Side-chain changes in a minibinder against ATP synthase subunit delta

The target was ATP synthase subunit delta from Actinomycetota, possibly a single domain of it.

Target sequence: MSDRPLNDRVDGYAAALVEVARAEGSLPQVENELFSVARTFESNDELREALTDQSLPAERRQAIVENLLGAKASPITVNLVSFVVGAGRARDLPAIIDRVVERAAAERKHVVAEVRSAVSLDAKRQQKLAKALSQNLGLDVEVKVIVDPSVIGGAAVRVGDTVIDGTVRHRLDQLREGL

Starting binder sequence: MSEEDIELLKELLEALKNFMKYIQYKLKRAIEEGDEESIKEYARLMRIYVRAYQVVREFEEEQ

Structure prediction before any mutation:
């Protein structure tokens, strides 16, 4: 039994979630749904407080998840979020999901780039951005877009722990014009 | 469907829900112990029972 730091516990839950989603053959769909859940969890203080409130029984916290997500996400995704909340790990939910996204991309031998942008990008533009980043970074890059109206002057890109800011806008514009 | 059949269906849903609670408990334990083989086994079972519960619940709702 390994004596691991707190981040290893997050990784353990992420590995388990990936195993459940992979076994269903639905890992990409579940991954995308979980990413959306994490963003909702981060942006909604009332929801976050309810799901982390240890004075509520686990079943009550799980019912909140089921009621909120039941019509919006696949049954597997709802169950995975419910499992994490029921296990008392709701505070770690965004970190666990970030690790799920990283693990799923690694299975495809890809690296995830988070792109924060004031405007959404359609699928074709996301693919072109991923290709441009892959060529410039020498990695197989997948793009996940976070629409953030507070972003000024283009896009902020994060690859792993590395932040690429400002200069990516110029490179994106050059690539768009070459199309 | 008879009233007796509906009651048996509800008992099946409750049994599936109880199995899911057991699976969740075992999966949590496997994660905390770093038992990769158990994680894979209970992850597979979780997927199966989530699907089974959904199928039975949808059938009940059609009644």
């Amino acid at each position: 039994m390994s004596d691991r730091p707190l981040n290893d516990r997050v990784d353990g839950y992420a590995a388990a979630l990936v195993e459940v989603a992979r076994a269903e053959g639905s890992l990409p769909q579940v991954e995308n749904e979980l990413f959306s859940v994490a963003r909702t969890f981060e942006s909604n203080d009332e929801l976050r407080e309810a799901l982390t409130d240890q004075s509520l029984p686990a079943e009550r916290r799980q019912a909140i998840v089921e009621n909120l997500l039941g019509a919006k996400a696949s049954p597997i995704t709802v169950n995975l979020v419910s499992f994490v909340v029921g296990a008392g790990r709701a505070r770690d939910l965004p970190a666990i999901i970030d690790r799920v996204v990283e693990r799923a991309a690694a299975e495809r031998k890809h690296v995830v780039a988070e792109v924060r942008s004031a405007v959404s990008l359609d699928a074709k533009r996301q693919q072109k951005l991923a290709k441009a980043l892959s060529q410039n970074l020498g990695l197989d890059v997948e793009v996940k877009v976070i629409v953030d109206p507070s972003v000024i002057g283009g896009a902020a890109v994060r690859v792993g722990d590395t932040v690429i800011d400002g200069t990516v806008r110029h490179r994106l514009d050059q690539l768009r014009e070459g199309l | 469907m008879s009233e007796e059949d509906i009651e048996l269906l509800k008992e099946l849903l409750e049994a599936l829900k109880n199995f899911m609670k057991y699976i969740q408990y075992k999966l949590k334990r496997a994660i905390e112990e770093g038992d990769e083989e158990s994680i894979k086994e209970y992850a597979r079972l979780m997927r199966i029972y989530v699907r089974a519960y959904q199928v039975v619940r949808e059938f009940e709702e059609e009644q």

However plausible they appear, all structures and binding effects described here were computed, and none was measured.

1. The first mutant changed binder methionine 46 to leucine, in the second helix, where the methionine lay against target Asn79 and Phe83. Predicted affinity fell, and the starting design remained the baseline. Leu46 only grazed target Val20 and Asn79, while binder Gln24 moved its hydrogen bond from target Gln62 to Asn79. The shorter, branched leucine probably lacked the reach to meet the Phe83 ring.

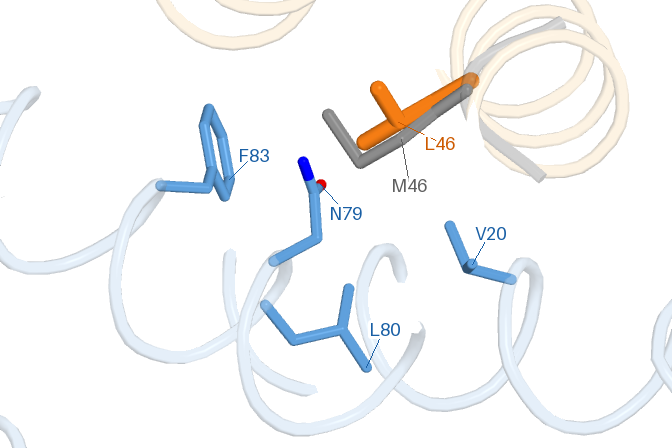
Binder methionine 46 to leucine, with the old side chain in gray, the new one in orange, and target Val20, Asn79, Leu80 and Phe83 in blue. The close-ups each come from a single predicted structure, whose polar contacts are dashed; the description keeps to bonds found in a majority of the models.

2. In the binder's first helix, lysine 28, which touched target Ala87, was changed to arginine. Computed binding was essentially unchanged, and the change was not retained. Arg28 reached target Phe83 as well as Ala87, but this extra contact from a similarly long, positive side chain apparently added little.

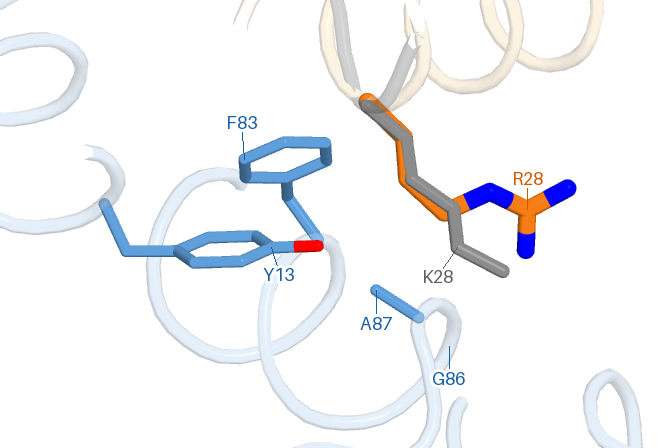
Binder lysine 28 to arginine, with target Tyr13, Phe83, Gly86 and Ala87.

3. This mutant combined binder glycine 34 to lysine with glutamine 54 to leucine. Gly34, in the loop, brushed target Met1, and Gln54, in the second helix, rested on target Pro75. The mutant was predicted to bind far more weakly than the baseline. Lys34 formed a salt bridge with target Asp8 and Leu54 stayed on Pro75, but binder Met46 lost target Asn79. The loop may have needed glycine's backbone freedom, although the effects of the two changes could not be separated.

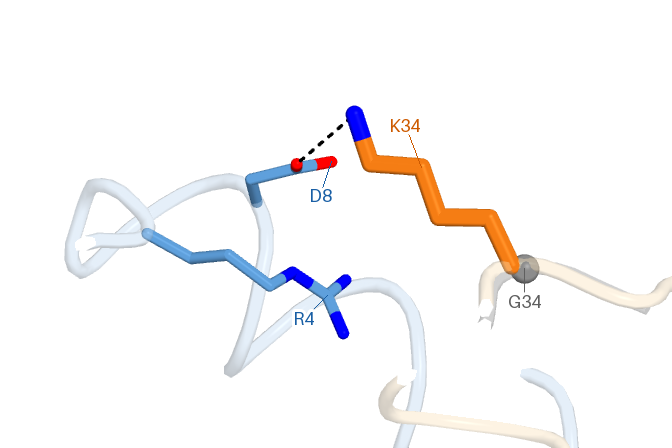
Binder glycine 34 to lysine, with target Arg4 and Asp8.

4. Binder lysine 28 to glutamate was paired with arginine 47 to lysine. Lys28 had contacted target Ala87, and Arg47, in the second helix, target Ala23 and Glu24. Predicted affinity held about level, and the baseline was kept. Glu28 still met Ala87, whereas Lys47 retained only Ala23. Either both changes were tolerated or their effects offset each other.

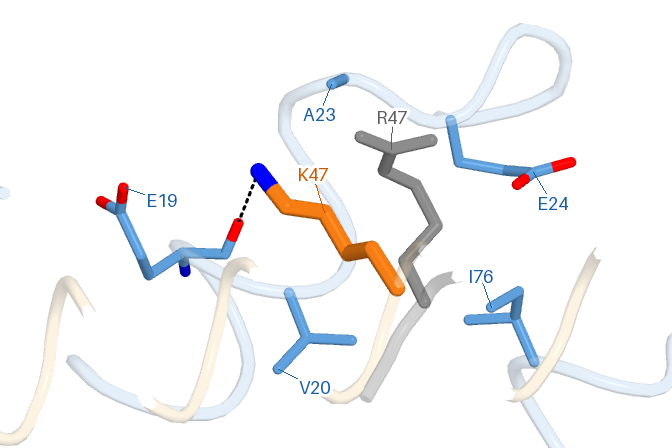
Binder arginine 47 to lysine, with target Glu19, Val20, Ala23, Glu24 and Ile76.

5. Binder leucine 27, seated in the first helix against target Ala16 and Phe83, was changed to glutamine. Computed binding went down sharply. Gln27 made no lasting contact with the target, and the binder adopted a different pose. A polar amide was probably a poor match for this nonpolar patch, where it would shed water without gaining hydrogen bonds.

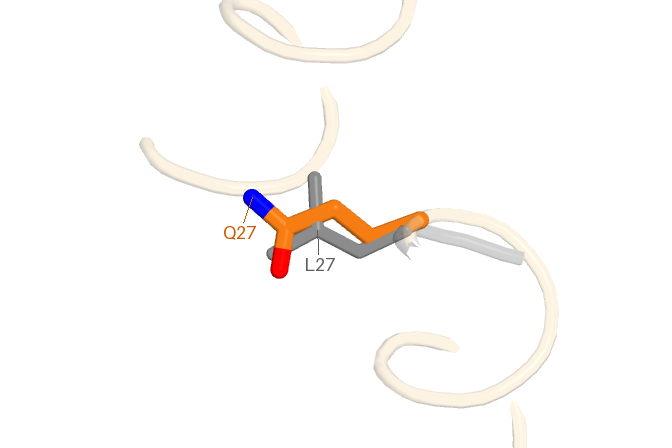
Binder leucine 27 to glutamine, with the old binder superimposed on the new pose and no target residue near enough to draw.

6. Two first-helix changes were made together in the binder, glutamine 24 to asparagine and glutamate 32 to glutamine. Gln24 had hydrogen-bonded to target Gln62 and leaned on Phe83, while Glu32 had skimmed target Met1 and Tyr13. Predicted affinity was much lower. The mutant could not be placed reliably on the target, so no contacts were available to explain the loss. The shorter reach at position 24, the missing charge at 32, or both may have been responsible.

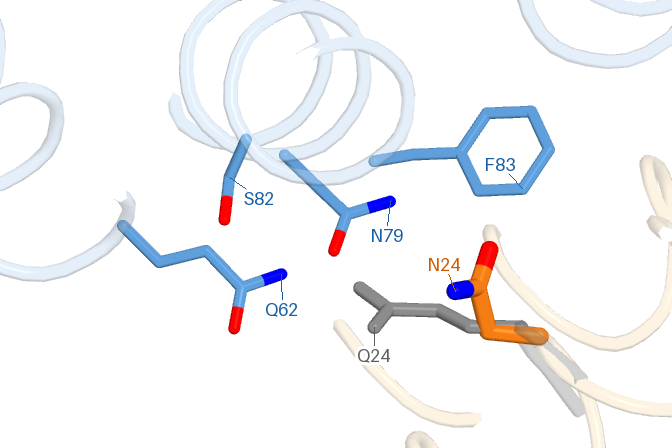
Binder glutamine 24 to asparagine, superimposed on the earlier design's pose, with target Gln62, Asn79, Ser82 and Phe83.

7. The next mutant changed binder glutamine 24 to isoleucine and glutamine 54 to isoleucine. The former had engaged target Gln62 and Phe83, the latter target Pro75. Predicted affinity fell steeply, and the binder's position was again uncertain. Stiff, branched side chains may have fitted less well than flexible amides, but the loss could not be assigned to either site.

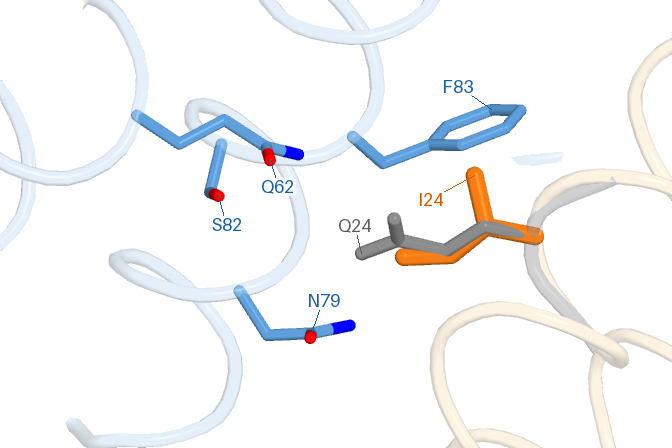
Binder glutamine 24 to isoleucine, superimposed on the earlier design's pose, with target Gln62, Asn79, Ser82 and Phe83.

8. Binder lysine 28 to glutamate was combined with valine 50 to isoleucine. Lys28 had touched target Ala87, and Val50, in the second helix, sat among target Pro75, Ile76 and Asn79. This mutant was predicted to bind more tightly and became the baseline. Both new residues kept those partners, while binder Glu32 gained salt bridges to target Arg9 and Arg89 and binder Met46 lost target Asn79. The added carbon of Ile50 may have filled its site better, and Glu28 may have made the first helix more attractive to the target's arginines. Neither change was tested alone.

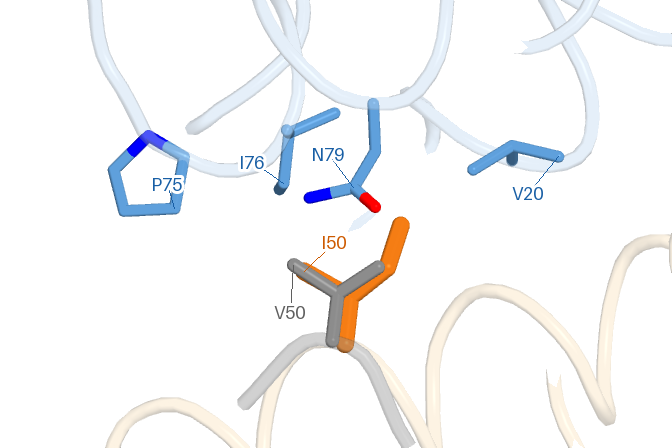
Binder valine 50 to isoleucine, with target Val20, Pro75, Ile76 and Asn79.

9. On the new baseline, binder glutamine 54, which lay against target Pro75, was changed to isoleucine. Computed binding went down. Ile54 kept that contact, but the pose shifted: binder Ile31 lost target Ala16 and Phe83, and binder Ile50 lost Pro75. In exchange, binder Ala43 reached Ala16 and binder Arg44 formed a salt bridge with target Glu19. A branched hydrophobic residue beside Pro75 perhaps pushed the binder into a poorer overall fit.

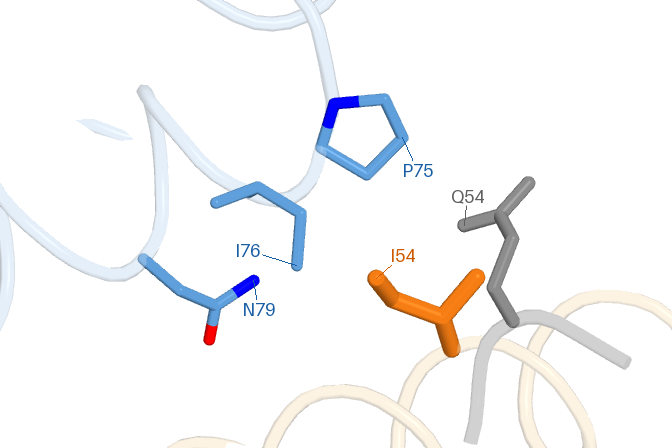
Binder glutamine 54 to isoleucine, with target Pro75, Ile76 and Asn79.

10. Binder glutamate 32 to aspartate was tested with methionine 46 to leucine. Glu32 had paired with target Arg9 and Arg89, and Met46 had contacted target Val20 and Phe83. Predicted affinity was far lower than that of the baseline. Asp32 held only the Arg9 salt bridge, and Leu46 made just a glancing contact with Val20. Both side chains were probably too short, a reading that the first mutant supported for position 46.

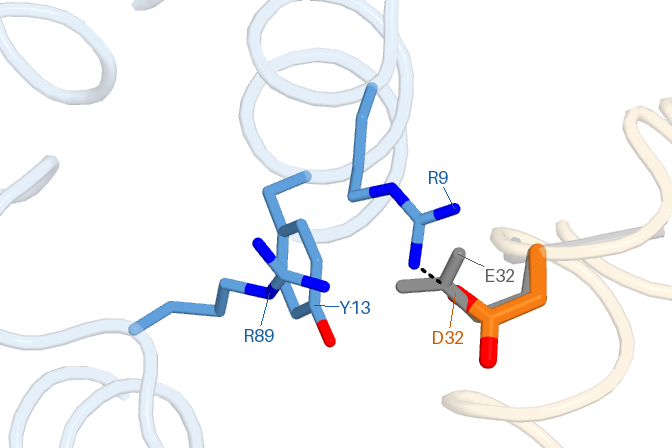
Binder glutamate 32 to aspartate, with target Arg9, Tyr13 and Arg89.

11. In the binder's second helix, glutamate 36 was changed to arginine and isoleucine 50 to leucine. Glu36 had no consistent partner, whereas Ile50 touched target Pro75, Ile76 and Asn79. The mutant was predicted to bind more weakly. Arg36 found no partner either, and Leu50 kept Ile76 and Asn79 but not Pro75. Leucine's different branching may have fitted less well, or the charge reversal may have been unfavorable at a distance.

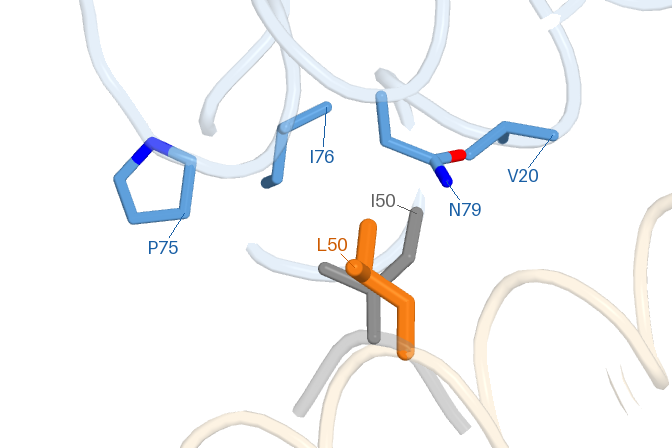
Binder isoleucine 50 to leucine, with target Val20, Pro75, Ile76 and Asn79.

12. Binder tyrosine 42, a second-helix residue without any persistent target contact, was changed to tryptophan. Predicted affinity rose, and Trp42 joined Glu28 and Ile50 in the baseline. The tryptophan did not engage the target either. Elsewhere, binder Arg44 gained packing and a salt bridge with target Glu19, and binder Arg47 settled against target Glu24, while binder Ile31, Met46 and Ile50 lost target Ala16, Val20 and Pro75, respectively. The effect was presumably indirect, with the larger ring perhaps adjusting how the second helix faced the target's glutamates.

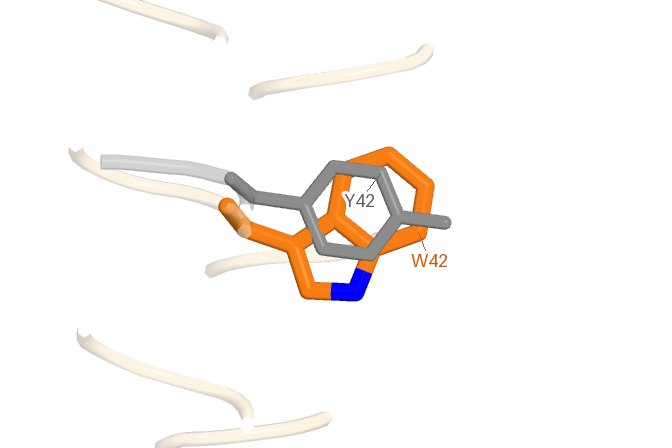
Binder tyrosine 42 to tryptophan, with no target residue near enough to draw.

13. This mutant carried binder arginine 44 to asparagine and arginine 57 to lysine, both in the second helix. Arg44 had lain along target Glu19 in a salt bridge, and Arg57 had no regular target partner. Computed binding went down. Asn44 merely brushed target Ala23, and Lys57 remained unengaged. Loss of the salt bridge was the likeliest cause, since asparagine is short and neutral, although that change was not tested alone.

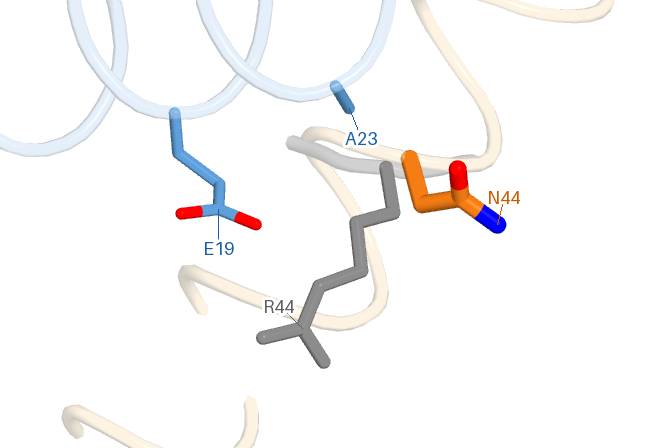
Binder arginine 44 to asparagine, with target Glu19 and Ala23.

14. Binder glutamine 24, which in this baseline rested on target Phe83, was changed to isoleucine by itself. Predicted affinity was lower. Ile24 still met Phe83, but binder Glu28 lost target Ala87 and binder Ile31 lost Phe83. Because the baseline already lacked the hydrogen bond to target Gln62, shape was the more likely cause: branching near the backbone may have unsettled contacts farther along the first helix.

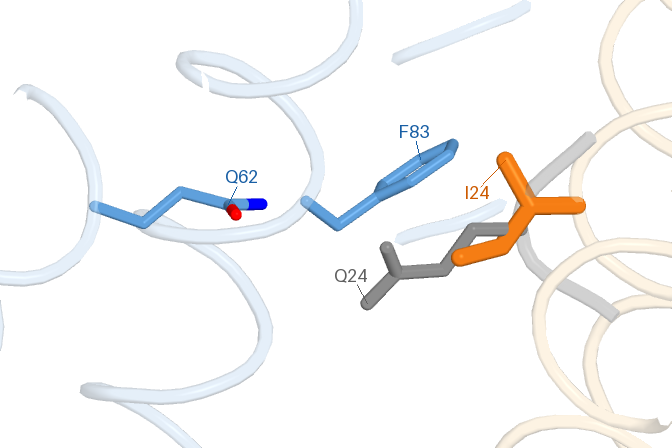
Binder glutamine 24 to isoleucine, with target Gln62 and Phe83.

15. Binder arginine 47 was changed to aspartate. The arginine had stretched across target Val20, Ala23 and Glu24, forming a salt bridge with the last. The mutant was predicted to bind much more weakly. Asp47 kept its packing only with Val20 and placed a negative charge near Glu24. Replacing attraction with repulsion, while also covering less surface, probably explained why this mutant fared worse than the earlier one carrying lysine here.

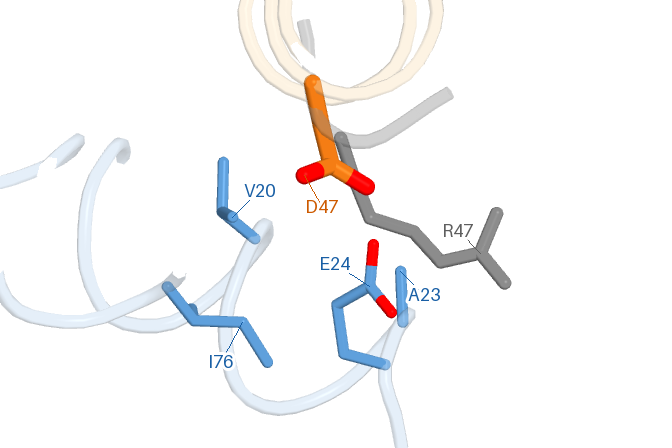
Binder arginine 47 to aspartate, with target Val20, Ala23, Glu24 and Ile76.

16. Binder lysine 17 to glutamine, in the first helix, accompanied aspartate 35 to serine, in the loop. Neither original residue had a stable target contact. Computed binding stayed about the same, and neither change was kept. In a shifted pose, Gln17 touched target Glu59 and Ser35 remained free. Binder Met20 and Ile23 reached target Phe83, and binder Gln24 hydrogen-bonded to the backbone of target Gly86. These gains seemed to be cancelled as binder Glu28, Ile31 and Arg44 lost their packing against target Ala87, Phe83 and Glu19, respectively.

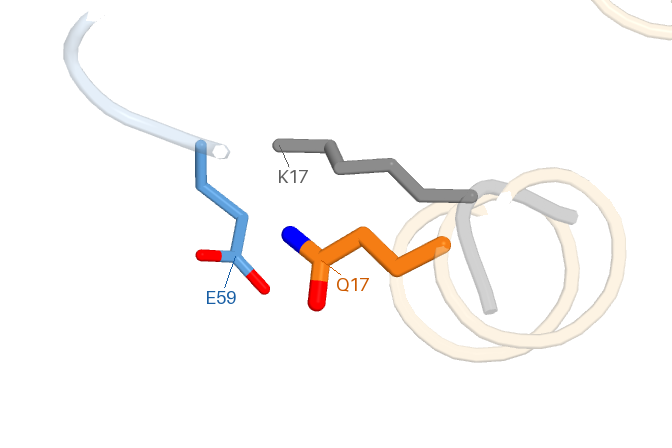
Binder lysine 17 to glutamine, near target Glu59, with the old binder superimposed on the new pose.

17. Binder arginine 57, which had no settled contact with the target, was changed to lysine alone. Predicted affinity scarcely moved, and the baseline stood. Lys57 was likewise unengaged, although binder Glu32 gained packing against target Arg9. The neutrality of this conservative change suggested that the loss in mutant 13 had come from replacing binder Arg44.

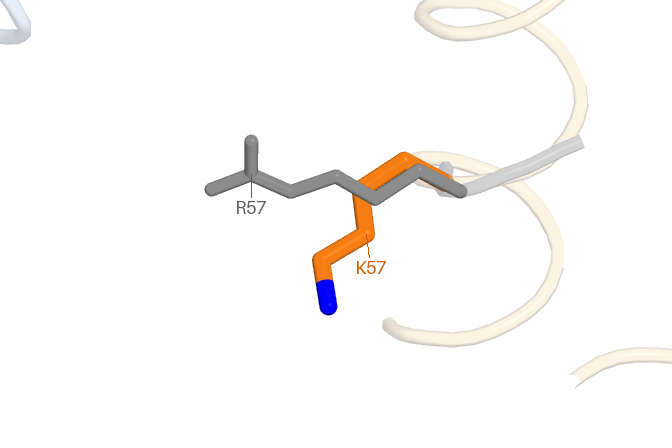
Binder arginine 57 to lysine, with no target residue near enough to draw.

18. Binder glutamine 24 to isoleucine was combined with glutamate 61 to alanine. Gln24 had contacted target Phe83, while Glu61, near the end of the second helix, had no lasting target partner. Predicted affinity fell. Ile24 touched target Phe83 and Ala87, and Ala61 did not engage the target. As in mutant 14, binder Glu28 lost Ala87 and binder Ile31 lost Phe83, which pointed to the isoleucine as the probable cause.

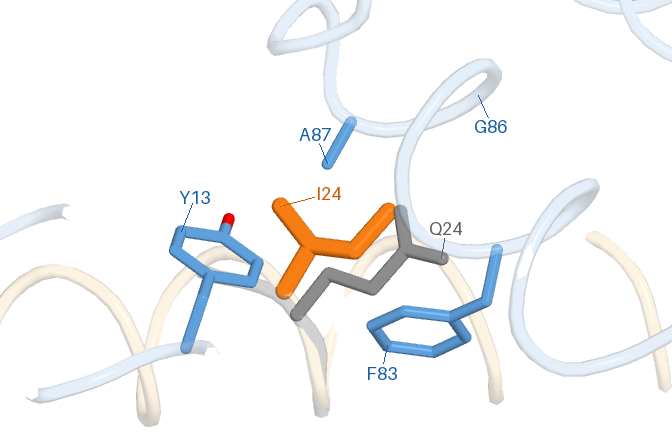
Binder glutamine 24 to isoleucine, near target Tyr13, Phe83, Gly86 and Ala87, with the old binder superimposed on the new pose.

The best design overall was mutant 12, which carried lysine 28 to glutamate, tyrosine 42 to tryptophan and valine 50 to isoleucine. It was predicted to bind far more tightly than the starting design, and its interface was modelled with confidence.

Final binder sequence: MSEEDIELLKELLEALKNFMKYIQYKLERAIEEGDEESIKEWARLMRIYIRAYQVVREFEEEQ

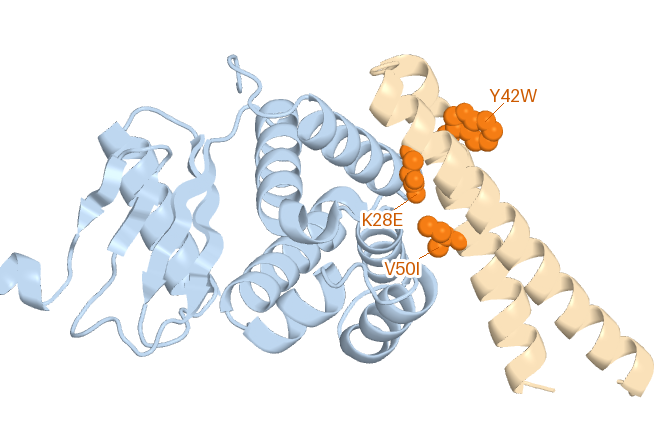
The whole final complex, with the target in pale blue, the binder in pale orange and the side chains that differ from the start as orange spheres.

Against this target, the predictions favored a hydrophobic center flanked by long, complementary charged side chains. In the center, binder Leu27, Ile31 and Met46 gathered around target Phe83, binder Ile39 and Ala43 covered target Ala16, and binder Ile50 met target Ile76 and Asn79. On the flanks, binder Arg44 paired with target Glu19, binder Arg47 and Arg51 with target Glu24, and binder Glu32 and Glu36 with target Arg9 and Arg103, respectively. Several of these roles rested on modelled contacts alone. Glutamine was preferred at binder positions 24 and 54, and tryptophan at 42, apparently for indirect support, while position 28 accepted either charge.

The predictions disfavored a polar residue at binder position 27, leucine at 46, isoleucine at 24 or 54, loss of the long positive side chain at 44, and a negative charge at 47. Aspartate or glutamine at 32, lysine at 34, arginine at 36 and leucine at 50 were also suspect, but appeared only alongside other changes. A new contact did not by itself raise predicted affinity, particularly when it came at the expense of existing packing around target Phe83.